Interviewer: A tyrosine on one of the target's helices lies against a cluster of binder side chains. It belongs to a bacterial protein annotated as containing a putative thioesterase domain, and the binder is a 77-residue minibinder.

The target sequence is MFVQKENVIENKNELKLKAKELENFIRYNIPMTDYLDISIKELKPYSIIVSAPLKPNGNHYGTVFGGSISTLGIVSCWALLHQKMIDDSVKGILVIQQSNTEFLRPARGEFEARCNSLDESSWQQFMDDFALKGKAKKMMRSELYCGEELIAVMEGNYTALGKAR

The starting design is SKFEKDMKEFKKLAKGEEGKEVKKLLKEIEKEVEKSEDISGFEEIFYSALYEAKKGRYKEAEELAKIILKKLKKKNS

The predicted pose of the binder on its target:
Amino acid sequence: MFVQKENVIENKNELKLKAKELENFIRYNIPMTDYLDISIKELKPYSIIVSAPLKPNGNHYGTVFGGSISTLGIVSCWALLHQKMIDDSVKGILVIQQSNTEFLRPARGEFEARCNSLDESSWQQFMDDFALKGKAKKMMRSELYCGEELIAVMEGNYTALGKAR
Amino acid sequence: SKFEKDMKEFKKLAKGEEGKEVKKLLKEIEKEVEKSEDISGFEEIFYSALYEAKKGRYKEAEELAKIILKKLKKKNS
């Protein structure tokens, strides 16, 4: 009982620290994400929520710029896969090869990308493919929300490539 | 390399009095990296520390740099 309670608290704090480290890493290494003012609201083993405010992402209509919406979707999926690769020592270069964003309705405030299109089995397959072939591919999906409204859906084909290629 | 370029930037950010301890830690980190020639396993925390220093949060950058140095020394031992 006592050990399990401490483990739950430590895991919660560890995930918060990982989220902050990942957020800072992304902002520093992808400067446009610092400009978009992204925040990692939640990081779980197989899901992530990344948000951004309206202000730096607005257009002249007072709504969120479509490019920012697509970027946040792309970043959310990239960030989740990147963190999994670090955690499980998949040493490769992670790139996106194709993306598609369907814009469903305008957004007039803080928006967020929710990526939960990864699970234990698909992640294991990704690692097995990388170990066997020196590359792995995964279609990732991110849903964009403003409040409770679904404003867009982003899907992307991501590829991890071995360093020594 | 990108790491060498970013380390130069980190040291530049740490030149003032507030960054003095960070600068000392960076020199030790650099020595440990040269021993291993491998920065895997601490890349995220390195860039997190660099980002904090870029934002002027030197106490936070210092604490992260201490963690980096501890990890590198353990790895190299």
């Amino acid at each position: 009982m006592f050990v399990q309670k401490e483990n739950v608290i430590e895991n919660k704090n560890e995930l918060k620290l990982k989220a902050k480290e990942l957020e800072n890493f992304i902002r520093y290494n992808i400067p446009m994400t610092d400009y978009l003012d992204i925040s990692i609201k939640e990081l779980k083993p197989y899901s992530i929520i990344v948000s951004a405010p309206l202000k730096p992402n607005g257009n002249h209509y007072g709504t969120v710029f479509g490019g920012s919406i697509s970027t946040l979707g792309i970043v959310s999926c990239w960030a989740l896969l990147h963190q999994k690769m670090i955690d499980d020592s998949v040493k490769g270069i992670l790139v996106i090869q194709q993306s598609n964003t369907e814009f469903l309705r305008p957004a007039r405030g803080e928006f967020e990308a929710r990526c939960n299109s990864l699970d234990e089995s698909s992640w294991q397959q990704f690692m097995d493919d990388f170990a066997l072939k020196g590359k792995a591919k995964k279609m990732m999906r991110s849903e964009l929300y403003c409040g409770e409204e679904l404003i867009a859906v982003m899907e992307g084909n991501y590829t991890a490539l071995g360093k020594a290629r | 390399s990108k790491f060498e370029k970013d380390m130069k930037e980190f040291k530049k950010l740490a030149k003032g009095e507030e960054g003095k301890e960070v600068k000392k830690l960076l020199k030790e980190i650099e020595k440990e990296v040269e021993k291993s020639e491998d920065i895997s396993g601490f890349e995220e925390i390195f860039y997190s520390a660099l980002y904090e220093a870029k934002k002027g949060r030197y106490k936070e950058a210092e604490e992260l740099a201490k963690i980096i140095l501890k990890k590198l020394k353990k790895k190299n031992s």

How do they meet?

Designer: That tyrosine is target Y28, and the binder's third helix surrounds it with Y47, L50, Y51 and K54. Every structure and every verdict on binding here is computed from a model, not measured. Each mutant is compared with the incumbent, the best design so far.

Interviewer: Binder K55, on helix 3, forms a salt bridge with target D34. Would K55N bind less well than the starting design?

Designer: No, it is predicted to bind about as well. N55 has no lasting contact with the target, so the bridge seems dispensable. The incumbent stays.

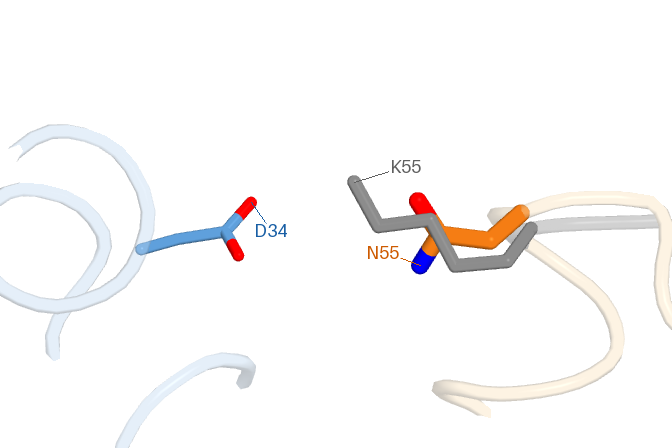
Binder K55N beside target D34, with the old side chain gray, the new one orange and the target's residues blue. Each close-up shows one of several predicted models, with close polar atoms joined by dashes; the discussion ignores those that don't recur across predictions.

Interviewer: On binder helix 3, I45 touches target E21, and Y47 touches F25, Y28 and N29. Binder L64, on helix 4, has no stable target contact. How does I45K with Y47F and L64E fare?

Designer: It fares worse in the prediction. K45 adds a salt bridge to E21, but F47 loses N29, binder E43 leaves F25, and binder R57 nears the likewise positive target K20. The blame cannot be assigned to one substitution.

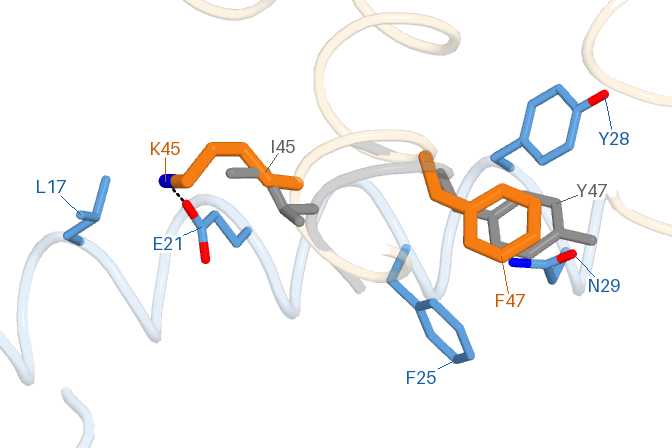
Binder Y47F and I45K with target L17, E21, F25, Y28 and N29.

Interviewer: Binder E44, on helix 3, rests against target F25 and I86, hydrogen-bonds to H82 and lies near E21. Is E44N worse at binding?

Designer: No, it is predicted to be far better, and becomes the incumbent. N44 hydrogen-bonds to target H82 and Q83 and fits against E21, L22 and F25, though binder E43 loses F25. The neutral amide probably removes repulsion from E21 while offering both a hydrogen-bond donor and an acceptor.

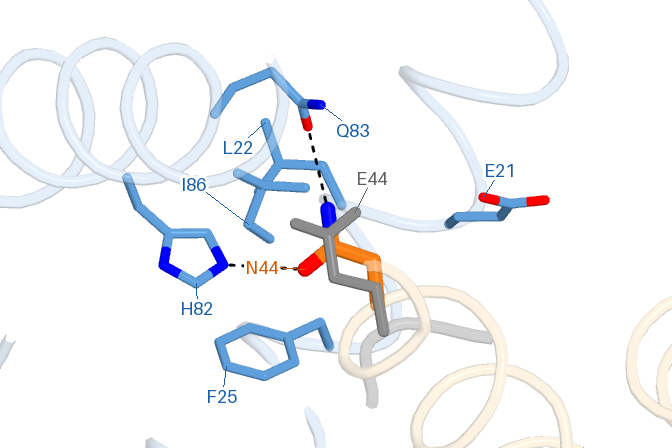
Binder E44N with target E21, L22, F25, H82, Q83 and I86.

Interviewer: Binder E9, on helix 1, grazes target Y28. On helix 3, S40 touches target K91, while A53 has no regular target partner. Is E9L with S40T and A53L stronger, weaker or unchanged?

Designer: Weaker, by prediction. L9 still grazes Y28, T40 still meets K91, and L53 gains no partner, so the contacts do not explain the drop.

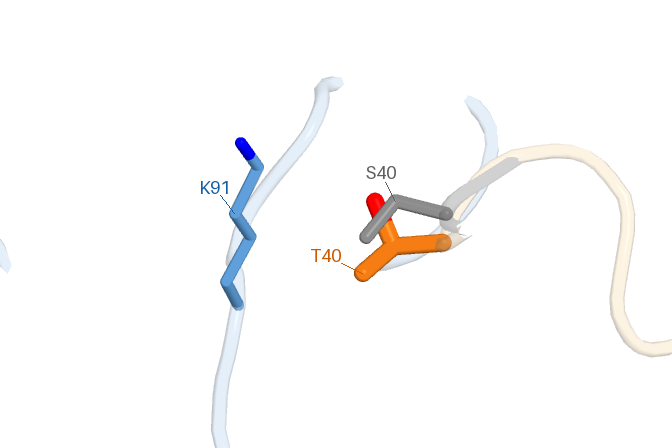
Binder S40T beside target K91.

Interviewer: Binder L50 leans on target Y28, while A14 on helix 1 and I68 on helix 4 have no persistent target contact. Does combining A14L, L50F and I68A leave binding unchanged?

Designer: No, predicted binding falls sharply, and the mutant cannot be placed reliably on the target. Changing side-chain sizes across the helices may disturb the binder's own packing.

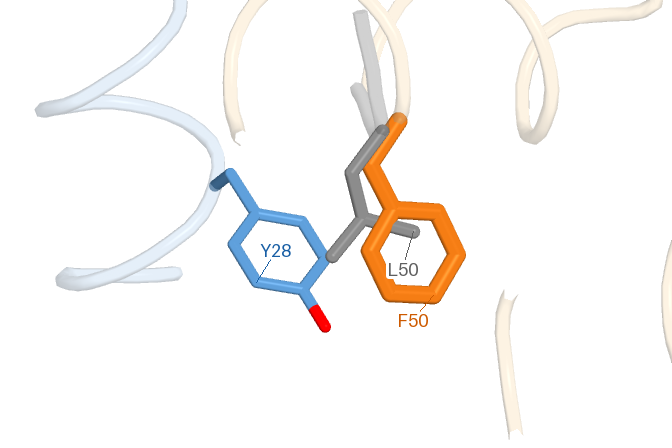
Binder L50F beside target Y28.

Interviewer: Would L50F alone, replacing that leucine against Y28, bind less well than the incumbent?

Designer: Yes, far less well in the model, so this substitution is enough for a large loss. F50 still touches Y28, and the contacts offer no explanation. Perhaps a rigid ring fits this space less comfortably than leucine.

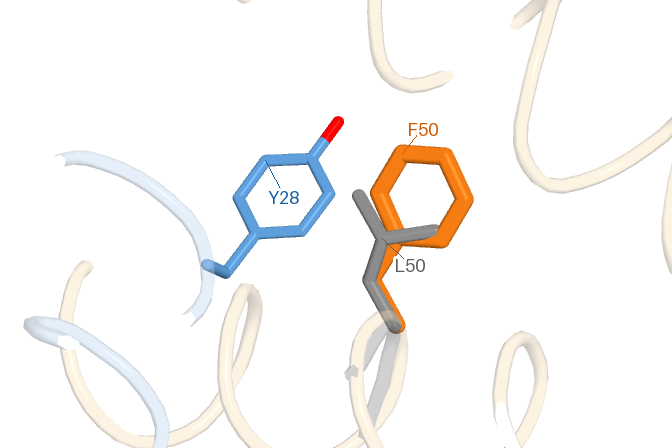
The single binder substitution L50F with target Y28.

Interviewer: Binder D38, in the loop before helix 3, forms a salt bridge with target K91. How does D38N fare?

Designer: About equally, as computed, and it is not kept. N38 holds no lasting target contact, which suggests that this bridge also contributes little. Exposed charges are often nearly as well satisfied by water.

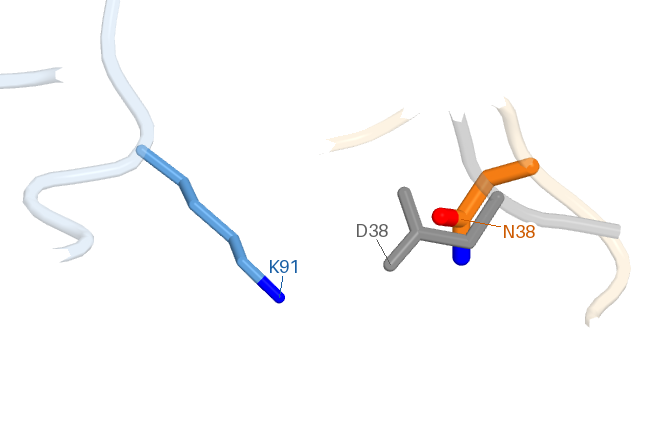
Binder D38N beside target K91.

Interviewer: Binder G41, near the start of helix 3, only brushes target I86. Is G41P worse at binding?

Designer: No, the predictions are comparable, and the incumbent stays. P41 brushes I86 just as lightly. Proline is probably tolerated because a helix's first turn does not need the backbone hydrogen that proline lacks.

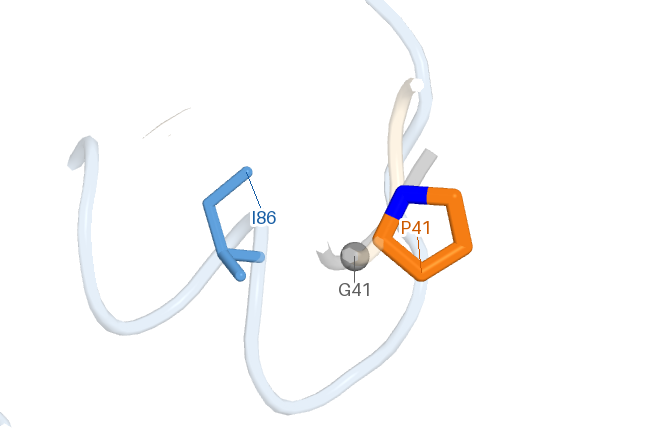
Binder G41P beside target I86.

Interviewer: Binder E52, on helix 3, hydrogen-bonds to target N24. Where does E52A belong: stronger, weaker or no change?

Designer: It is a weaker binder in the model. A52 has no stable contact with the target. A methyl group cannot accept a hydrogen bond, so the lost link to N24 is the likely cost.

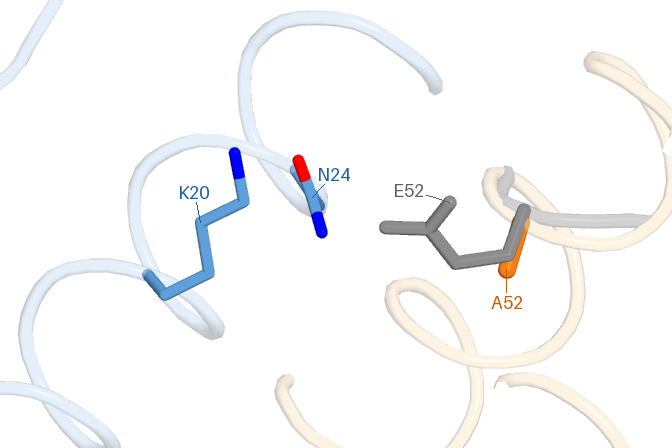
Binder E52A with target K20 and N24.

Interviewer: Binder Y47 lies across target F25, Y28 and N29. Does Y47T leave binding unchanged?

Designer: No, computed binding drops a long way. T47 still meets F25 and Y28 but misses N29, as phenylalanine does in the earlier combination. Tyrosine's full reach seems to matter, and threonine also gives up the broad aromatic face.

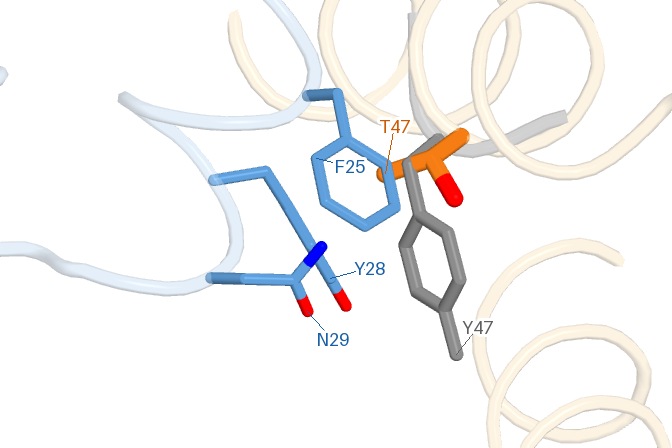
Binder Y47T with target F25, Y28 and N29.

Interviewer: Binder K2, on helix 1, hydrogen-bonds to target N29, and L50 touches Y28. Binder Y51 lies against target N24, R27, Y28 and D34, hydrogen-bonding to R27 and D34. Would K2E with L50K and Y51R bind less well?

Designer: Yes, it is predicted to bind far less well, with no trustworthy bound arrangement. Placing charges where leucine and tyrosine cover Y28 is a plausible cause, but the individual effects are not separated.

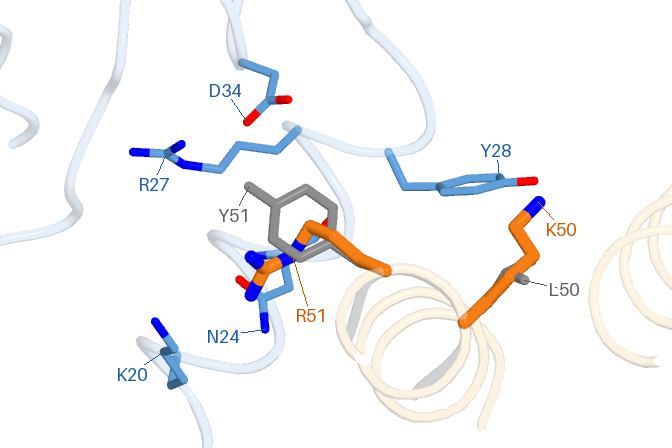
Binder Y51R and L50K, laid onto the earlier design's pose, with target K20, N24, R27, Y28 and D34.

Interviewer: Binder D6, on helix 1, makes only glancing contact with target Y28. How does D6L fare?

Designer: Far worse, according to the prediction. L6 has no settled target contact, and binder K2 loses its hydrogen bond to N29. The aspartate may hold K2 in position from a helical turn away.

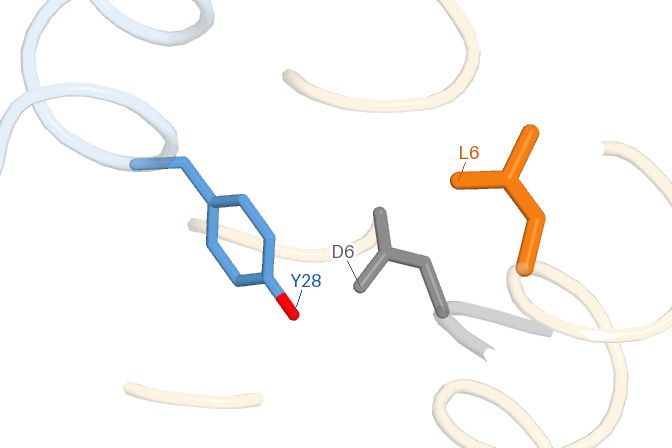
Binder D6L beside target Y28.

Interviewer: Binder I45 rests on target E21. Is I45L worse than the incumbent?

Designer: Yes, modelled binding is worse. L45 still rests on E21, so the contacts leave this unexplained. Isoleucine's branching close to the backbone may fit better.

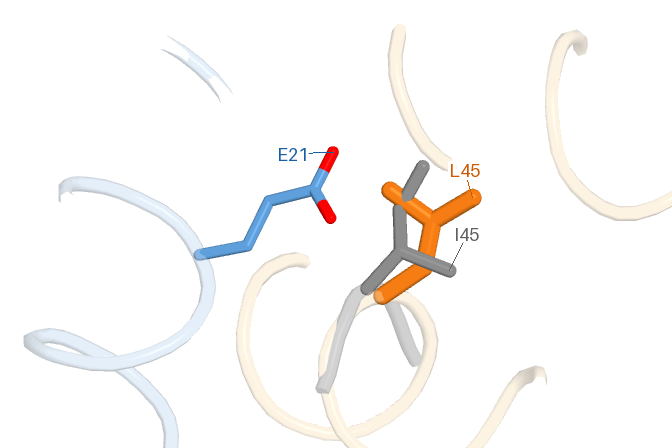
Binder I45L beside target E21.

Interviewer: Binder S40 touches target K91, I45 touches E21, and E52 hydrogen-bonds to N24. Is S40V with I45S and E52H stronger, weaker or unchanged?

Designer: Weaker, as predicted. V40 stays against K91, S45 trades packing for a hydrogen bond to E21, and H52 hardly reaches N24. That agrees with the single substitutions at 45 and 52, though each one's share is unknown.

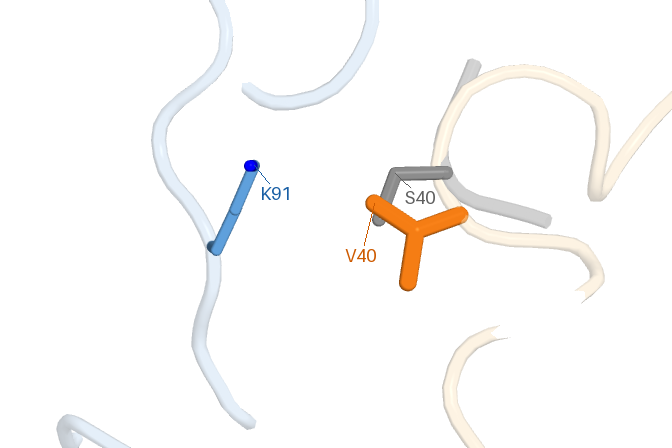
Binder S40V beside target K91.

Interviewer: Binder D38 bridges to target K91, S40 touches that same lysine, and G41 skims I86. Does combining D38N, S40T and G41P leave binding unchanged?

Designer: No, predicted binding goes up, and this mutant becomes the incumbent. N38 hydrogen-bonds to the backbone of target S89, T40 settles against I86 and S89, and P41 meets S89. Binder N44 now reaches I86 too. D38N and G41P each change little alone, and S40T otherwise appears only in a mutant that fares worse. They may cooperate to reseat the start of the helix, but without S40T alone that remains an inference.

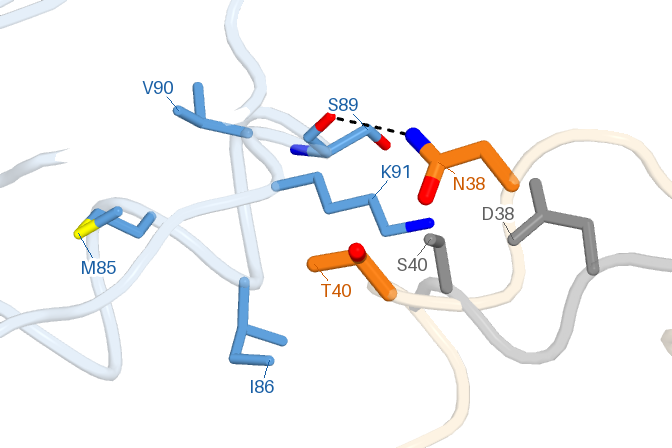
Binder S40T and D38N with target M85, I86, S89, V90 and K91.

Interviewer: Binder T40 now touches target I86 and S89, Y47 covers F25, Y28 and N29, and Y51 spans N24, R27, Y28 and D34. Would T40Q with Y47Q and Y51H bind less well?

Designer: Yes, far less well by prediction, and no dependable placement emerges. Losing both tyrosines probably strips away much of the central packing, although T40Q may contribute.

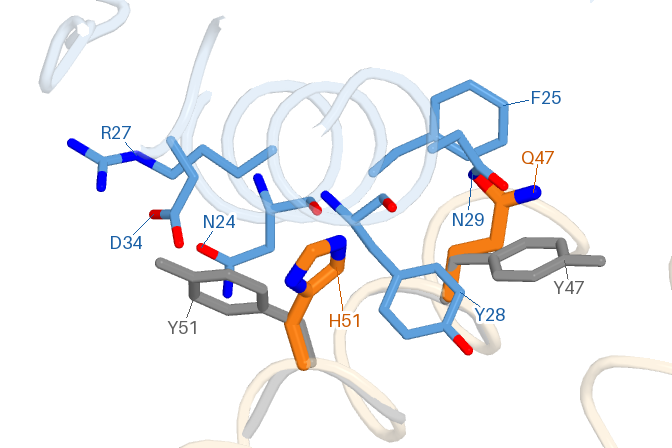
Binder Y51H and Y47Q, laid onto the earlier design's pose, with target N24, F25, R27, Y28, N29 and D34.

Interviewer: Which design is best overall?

Designer: The one carrying E44N together with D38N, S40T and G41P. It is predicted to bind far better than the start, with a confidently modelled interface.

Its sequence is SKFEKDMKEFKKLAKGEEGKEVKKLLKEIEKEVEKSENITPFENIFYSALYEAKKGRYKEAEELAKIILKKLKKKNS

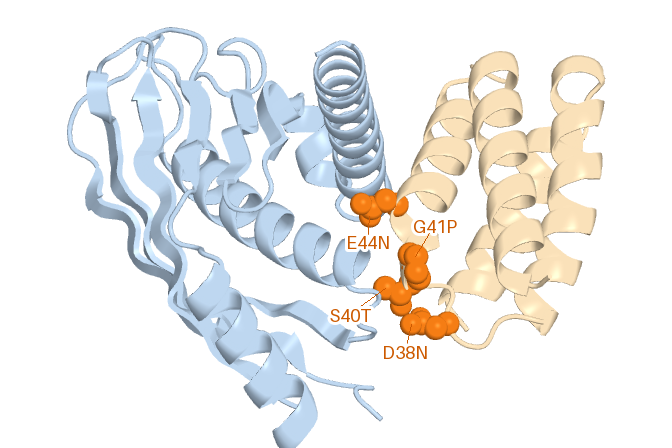
The whole final complex, with the target pale blue, the binder pale orange and side chains that differ from the start as orange spheres.

Interviewer: What does this target want from a binder?

Designer: The predictions favor a helix that covers target F25 and Y28, with tyrosine at binder position 47 and leucine at 50. Binder Y51 extends that patch with hydrogen bonds to R27 and D34, although no mutant isolates its contribution. They also favor a neutral amide at 44 facing target H82 and Q83, isoleucine at 45 against E21, and glutamate at 52 for N24. At the start of the helix, binder N38, T40 and P41 are favored as a set, engaging target I86 and S89.

They argue against a negative charge at 44, a small side chain at 47, phenylalanine at 50, and leucine in place of D6, whose role may be indirect. The salt bridges to target D34 and K91 can each be lost at little predicted cost, so close fit and well-placed hydrogen bonds appear to matter more here than pairing charges at the edge.